The target was an anti-sigma factor antagonist from Desulfovibrionaceae, possibly a single domain of it.

Target sequence: MENLTIKRLGGALLLKYAGEITLEMTADLKRRLEAELGEGEGQVRAVVIDLSAVPFMDSSGIGFLVSCNTRMKSSGKAFYLYQLSPAVEKTLGLVQLLGFFSVLPDETALTGVCE

Starting nanobody, numbered sequentially along the chain: QVQLVESGGGLVQAGGSLRLSCAASGRTSSIFAMGWFRQAPGKERESVAAILIETGPTHYADSVKGRFTISRDNSKNTVYLQMNSLKPEDTAVYYCAALSADSRGGEDAFDYWGQGTQVTVSS

Computed backbone of the complex, before any changes:
């Protein structure tokens, strides 16, 4: 998947996806995330999803984010969004779900989670 | 593949209370969020409240916060809207809506909508 970057930064797994997050893409994103969490090297205590290059997200994409948040928290781990595009921020706000997520406001916050 | 049926609307005096119910049926296992919307005559439809079905967190529009409560039953196929301290400006058709993780969804905010139930608050 050429438009997906996954990096381990300290105790965090940082995902960056460029493109629309729709039903067809959520299965691939979920599979890639689960593979990274299941490899077992290092302790992953947080997942951060960089959404700066995501111009559109439908209900399946929102469902993917909610599912990730729930799964990480149920495992005692953290889940963060980072750099929401204006369109994604508006969409999450319109359905009143933006408040369910922890959003990192800047690189200082991101660095702190990766430590 | 998901049907939403609202009930509990009616006529009530200002200051009164009503409880709306929304029952979901069909392929409900992928529903991850449900909410209430309302539309008054001559106005755009607006969000009122939302709940994450599996875990329970809720959110409210500022205009109803403290007066309305969204909740779910144990089966998680029914959500409720308890409306207290009702005002004439709460008069509207109230719609239940749902988001599905395995639906394509459109440019519309929610995938499934009920038929609506009328709430009328007299002064």

All structures and binding changes here were computed predictions, and none was checked by measurement.

The first variant was Leu99Arg+Phe110Tyr, in the nanobody's CDR3. The starting design had no reliable pose, so neither old residue had known contacts. The predicted result was a loss of affinity. The variant could not be placed reliably either, and neither the added charge nor the added hydroxyl could be singled out as the cause.

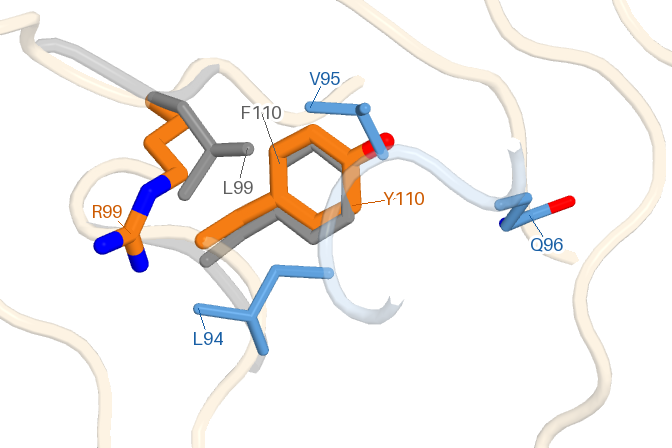
Leu99Arg+Phe110Tyr near target Leu94, Val95 and Gln96, with the old binder laid onto the new pose, old side chains in gray, new ones in orange and target residues in blue. These views use one predicted model apiece and draw its polar contacts as dashes; only those that persist from model to model count as bonds in the text.

Leu52Tyr put an aromatic ring in CDR2, where the leucine had no assignable partner. The swap was expected to weaken the complex. The pose remained uncertain, leaving no contacts to explain the drop.

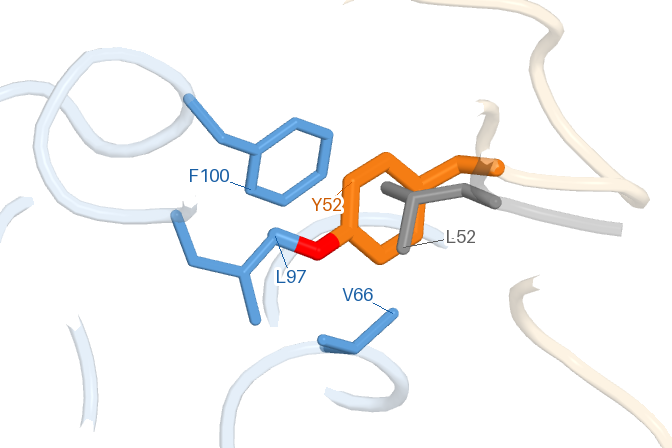
Leu52Tyr with target Val66, Leu97 and Phe100.

Arg104Tyr replaced a charged CDR3 residue whose contacts were likewise unknown. Computed against the starting design, the outcome was about flat for binding. No dependable pose emerged, and the arginine stayed.

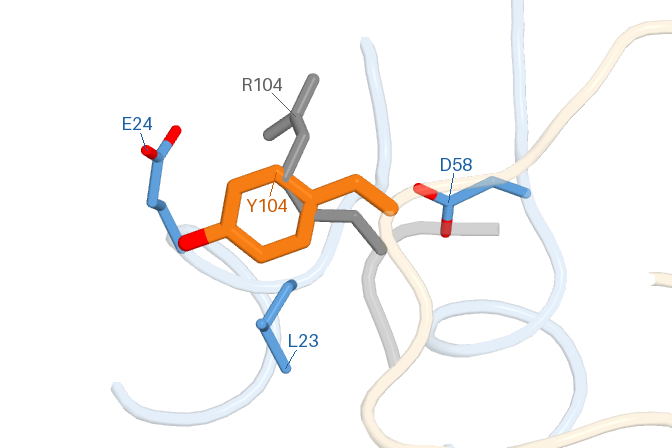
Arg104Tyr with target Leu23, Glu24 and Asp58.

Pro57Arg exchanged a rigid CDR2 residue, also without established contacts, for a long, positively charged one. In the prediction it was a probable wash. The binder still had no settled position, and the swap was not kept.

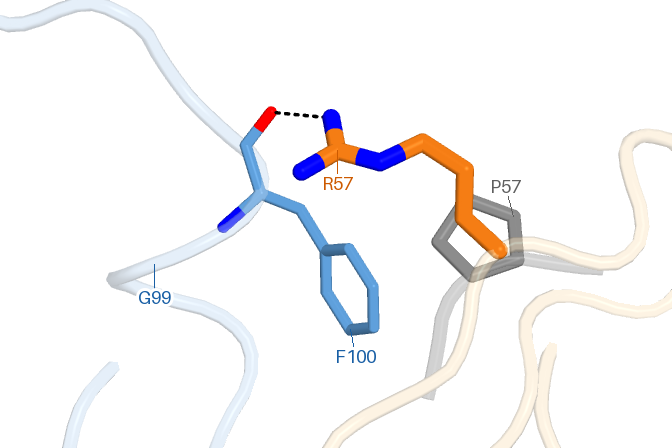
Pro57Arg beside target Gly99 and Phe100.

Ala109Val enlarged a small CDR3 side chain with no known partner. The variant was predicted to enhance affinity and became the working design. A credible pose now appeared, with Val109 against target Thr91 and Val95. The branched side chain probably reached nonpolar surface on this helix that alanine covered poorly.

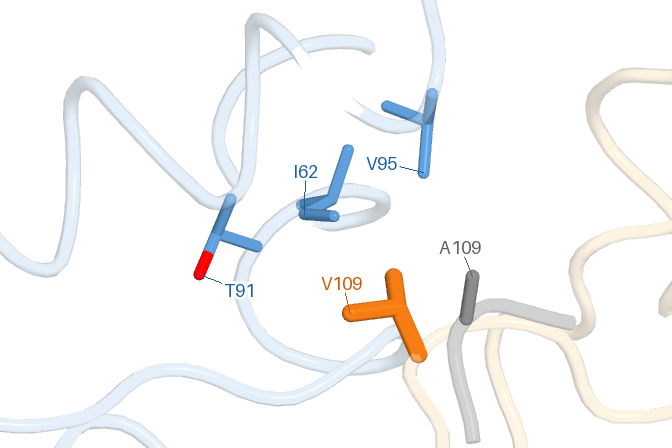
Ala109Val with target Ile62, Thr91 and Val95.

Ser100Leu changed a CDR3 residue whose backbone formed a hydrogen bond with target Ser59. The variant gave a predicted loss of affinity against the working design. Its pose was no longer reliable. A backbone bond does not directly need the serine side chain, so leucine may instead have disturbed the shape of the loop.

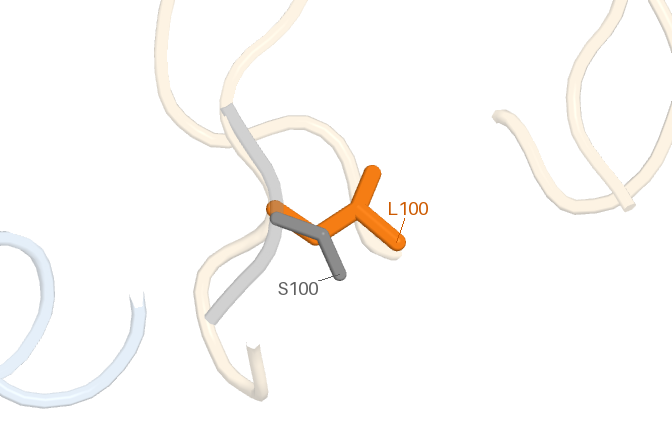
Ser100Leu, with the variant laid onto the earlier design's pose and no target residue close enough to draw.

Arg104Gln removed the charge from a CDR3 side chain that now rested on target Leu23. It was expected to leave the strength of the complex about unchanged. Glutamine only grazed target Leu23 and Asp58, which suggested that the arginine's packing had contributed little. The working design kept Arg104.

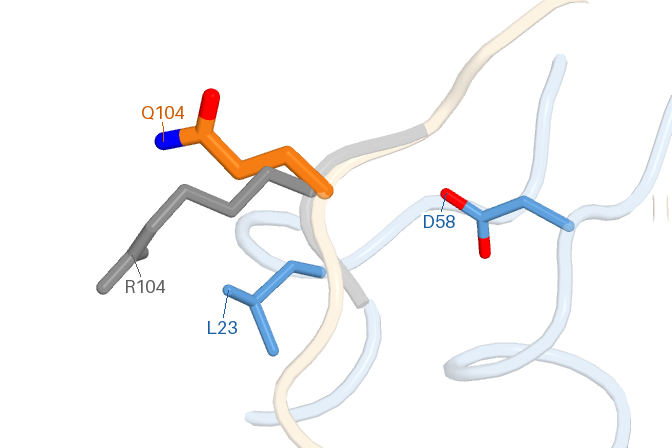
Arg104Gln with target Leu23 and Asp58.

Phe110Ile replaced a CDR3 ring that lay against target Val95. Computed against the working design, the outcome was strongly positive for binding, and the swap was carried forward. Ile110 kept the Val95 contact, and the nanobody's framework joined in: Phe37 packed against Val95, and Ser47 formed a hydrogen bond to the backbone of target Leu94. The smaller hydrophobic side chain may have let the framework settle closer to this helix.

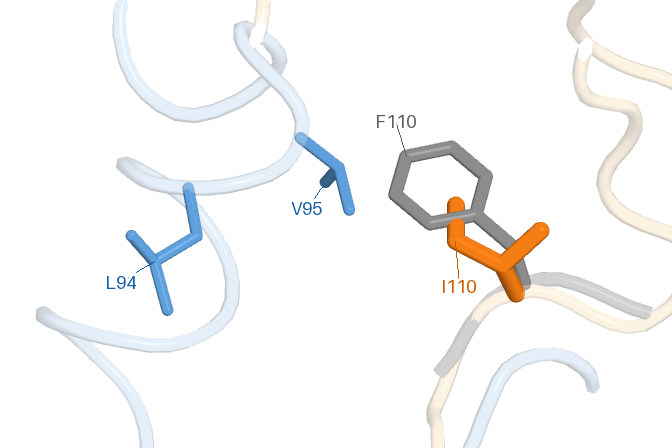
Phe110Ile with target Leu94 and Val95.

Arg104Lys+Gly106Phe changed two CDR3 residues with marginal contacts, Arg104 brushing target Leu23 and Asp58, and Gly106 brushing target Phe56. The prediction was a probable impairment, and the pair was dropped. Lys104 packed against Leu23 and Phe106 against Phe56, so the contacts did not explain the result. Losing glycine's backbone freedom could have strained the loop, but that swap was not tested alone.

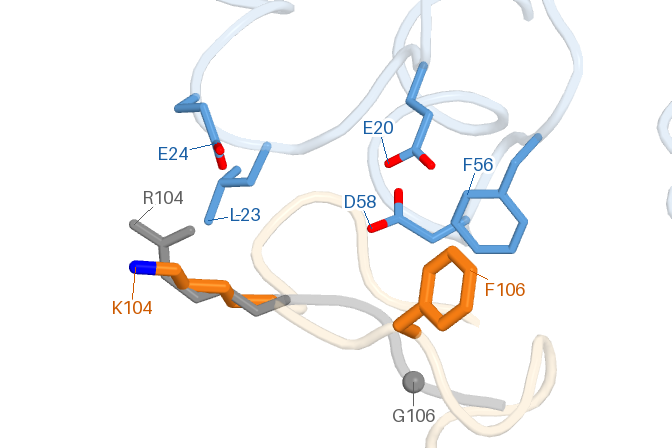
Arg104Lys+Gly106Phe with target Leu23, Phe56 and Asp58.

Phe32Leu shrank a CDR1 residue that covered target Ser59, Ile62, Gly63 and Val66. The variant was predicted to lower affinity sharply and was not kept. It had no trustworthy pose. In this design, with isoleucine at binder position 110, leucine was perhaps too small to replace the ring's broad contact.

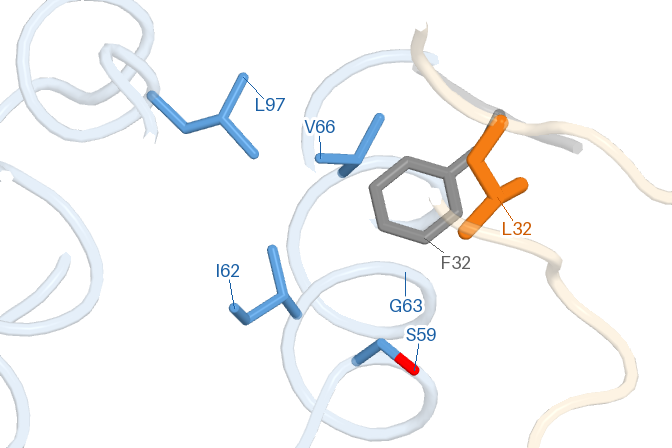
Phe32Leu laid onto the earlier design's pose, with target Ser59, Ile62, Gly63 and Val66.

Phe32Leu+Ile110Phe combined the same CDR1 swap with a return to phenylalanine in CDR3. Beforehand, Phe32 lay across target Ser59, Ile62, Gly63 and Val66, and Ile110 touched target Val95. The variant gave a predicted gain in affinity and became the working design. Leu32 sat on target Gly63 and Ser67, while Phe110 reached target Leu97 as well as Val95. Binder Ser47, Ala50 and Glu54 gained packing against target Val95, Phe100 and Thr70, respectively. In exchange, binder Leu52 left target Val66, Val109 left target Thr91, and binder Ser100 lost its backbone bond to target Ser59.

Since Phe32Leu alone had fared so badly, the two positions appeared to be coupled. One ring and one smaller hydrophobic side chain, in either order, may have filled the interface better than two of a kind.

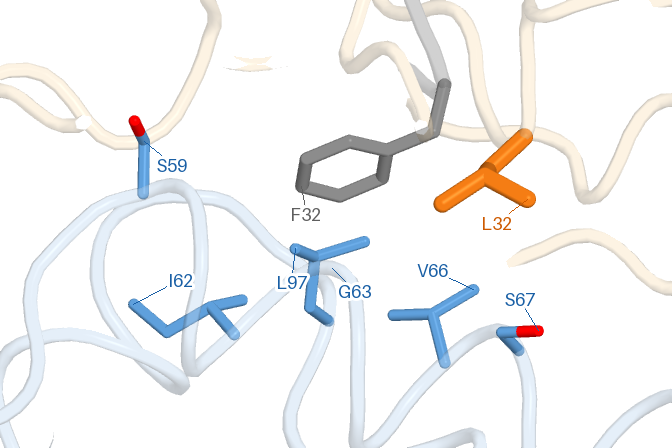
The Phe32Leu swap with target Ser59, Ile62, Gly63, Val66, Ser67 and Leu97.

Phe110Ala removed the ring that contacted target Val95 and Leu97. It was expected to weaken the complex greatly. Ala110 made no persistent contact. Binder Arg104 picked up target Leu23, but Glu54 left target Thr70, Ser103 left target Ser60, and Gly106 lost its backbone-to-backbone bond with target Ser59. These scattered losses suggested that hydrophobic bulk at 110 helped seat the whole binder.

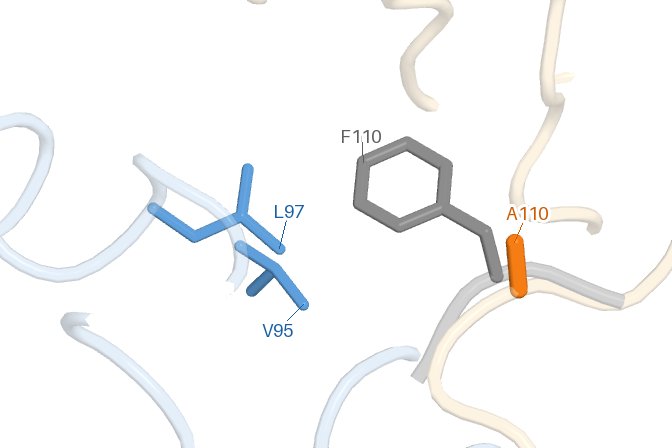
Phe110Ala with target Val95 and Leu97.

Leu99Phe+Gly105Val enlarged two CDR3 residues. Leu99 had packed against target Ile62, Gly63 and Val66, while Gly105 had skimmed target Asp58, Ser59 and Ser60. Computed against the working design, the outcome was strongly negative for binding. The pose became unreliable. A ring might have crowded the helix, or valine might have distorted the loop, and the two effects could not be separated.

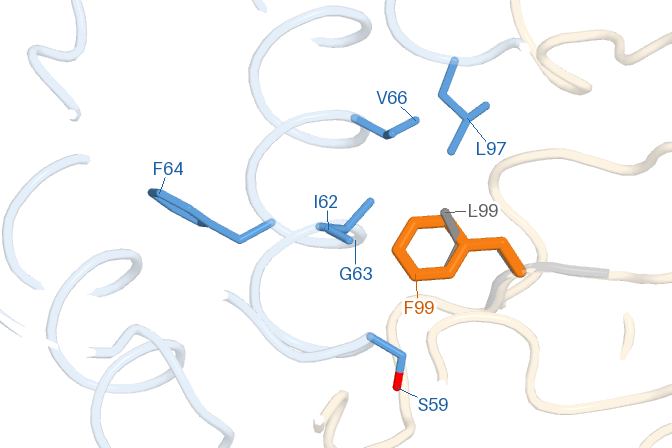
The Leu99Phe swap laid onto the earlier design's pose, with target Ile62, Gly63, Phe64 and Val66.

Leu32Arg put a charge in the CDR1 position that rested on target Gly63 and Ser67. The prediction was a probable impairment, and a large one. Arg32 formed a hydrogen bond to Ser67, and binder His59 gained contact with target Gln96. However, binder Ser47 lost its packing on Gln96, and binder Leu99 came off target Val66. The new polar bond apparently did not make up for the nonpolar packing given up.

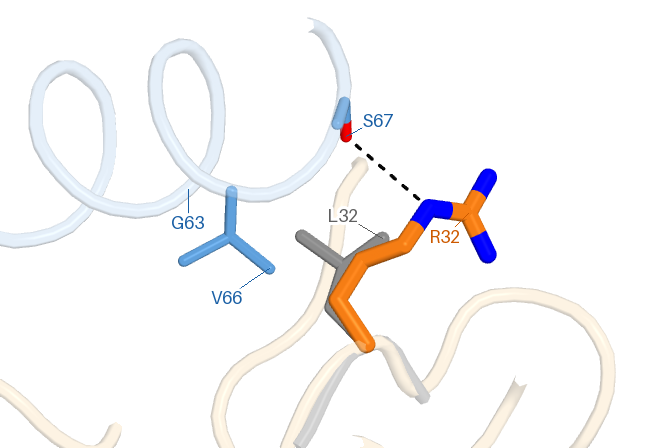
Leu32Arg with target Gly63, Val66 and Ser67.

Leu52Ile+Ser103Tyr altered CDR2 and CDR3 together. Leu52 had touched target Phe100, and Ser103 had nestled against target Ser59 and Ser60, with a hydrogen bond to Ser59. The variant was predicted to lower affinity substantially. Ile52 still touched Phe100, but Tyr103 found no lasting partner. Binder Gly106 lost its backbone bonds to Ser59, and Glu54 left target Thr70. That pattern pointed to tyrosine being too large for this polar spot, although a cost from Ile52 could not be excluded.

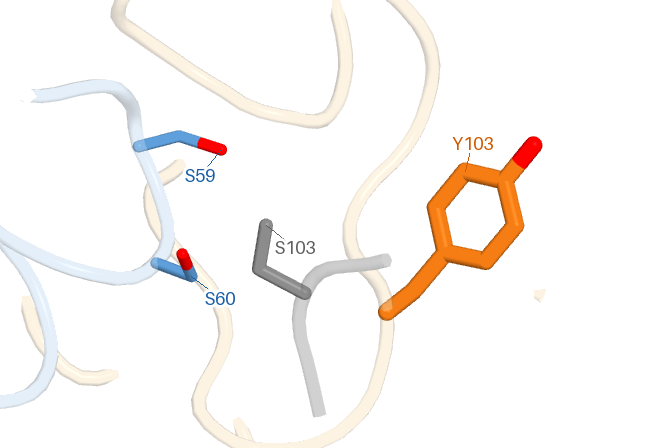
The Ser103Tyr swap with target Ser59 and Ser60.

Ala50His+Ser103Leu replaced a CDR2 alanine that packed against target Gln96 and Phe100, along with the CDR3 serine that bonded to target Ser59 and touched Ser60. The variant gave a large predicted loss of affinity. It could not be placed with confidence. Histidine may not have fitted the alanine's space, and leucine could not supply the serine's side-chain hydrogen bond, so either swap could have been responsible.

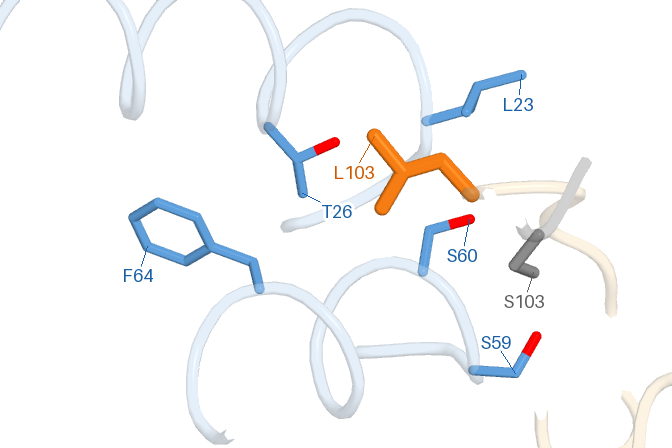
The Ser103Leu swap with target Leu23, Ser59, Ser60 and Phe64.

Gly105Asn added a polar side chain where CDR3 passed lightly over target Asp58, Ser59 and Ser60. It was expected to weaken the complex markedly. Asn105 only brushed Asp58 and Ser59, while binder Ser103 and Gly106 each lost hydrogen bonding to Ser59, and Ser47 lost its packing on target Gln96. Glycine probably allowed a loop shape that lined up its neighbors, a reading also consistent with the earlier variant containing valine here.

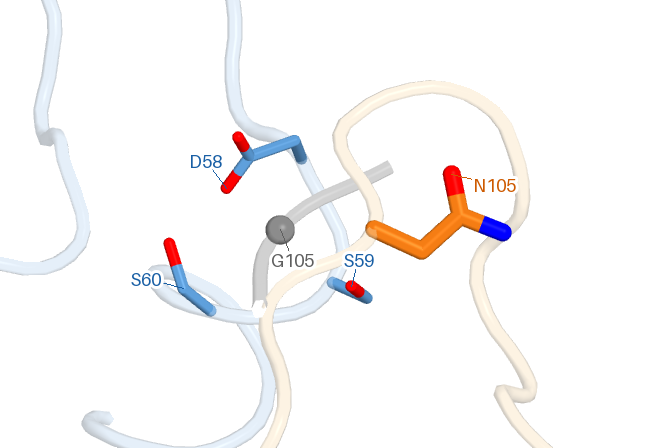
Gly105Asn with target Asp58, Ser59 and Ser60.

The best design overall was the starting nanobody with Phe32Leu+Ala109Val. Its predicted binding was far better than the start's, and its modelled interface was moderately confident.

Final sequence: QVQLVESGGGLVQAGGSLRLSCAASGRTSSILAMGWFRQAPGKERESVAAILIETGPTHYADSVKGRFTISRDNSKNTVYLQMNSLKPEDTAVYYCAALSADSRGGEDVFDYWGQGTQVTVSS

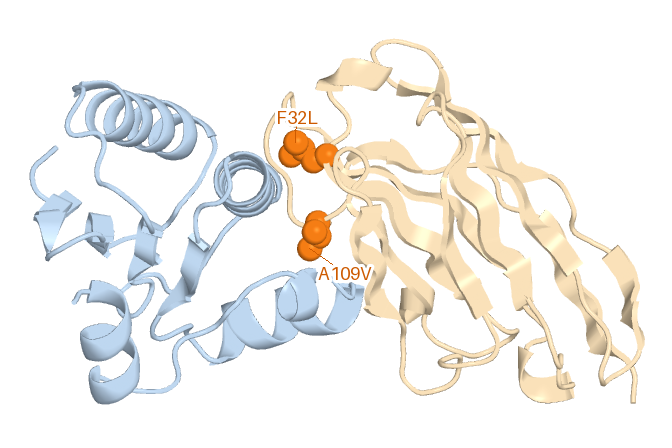
The whole final complex, with the target in pale blue, the binder in pale orange and the side chains that differ from the start as orange spheres.

The predictions favored hydrophobic coverage of two helical patches on this target. Binder Leu32 and Leu99 covered the stretch from target Ile62 to Ser67. Binder Val109, Phe110 and framework Phe37 gathered around target Val95, with Val109 also reaching Ile62 and Phe110 reaching Leu97. Valine was preferred to alanine at 109. Positions 32 and 110 were best chosen together, with leucine and phenylalanine, respectively, doing best, and the phenylalanine and isoleucine pairing next.

Around target Ser59, the predictions favored small residues: Ser103 and Gly106 supplied hydrogen bonds, joined by Asp111, and Gly105 appeared to preserve their geometry. On the other side, binder Ala50, Leu52, Pro57 and His59 surrounded target Phe100, while framework Ser47 bonded to target Gln96 and the Leu94 backbone. Position 104 tolerated both tyrosine and glutamine in the early designs.

The changes to avoid, by these predictions, were arginine at binder position 32, alanine at 110, leucine at both 32 and 100's serine site being no general route to better packing, and added bulk at 100 or 105. Larger residues at 50, 99, 103 and 106 also appeared only in variants that fared worse, though always alongside a second swap. Above all, the predictions disfavored swaps that cost the binder its hydrophobic seat on target Val95 or the loop's hydrogen bonds from Ser103 and Gly106 to target Ser59.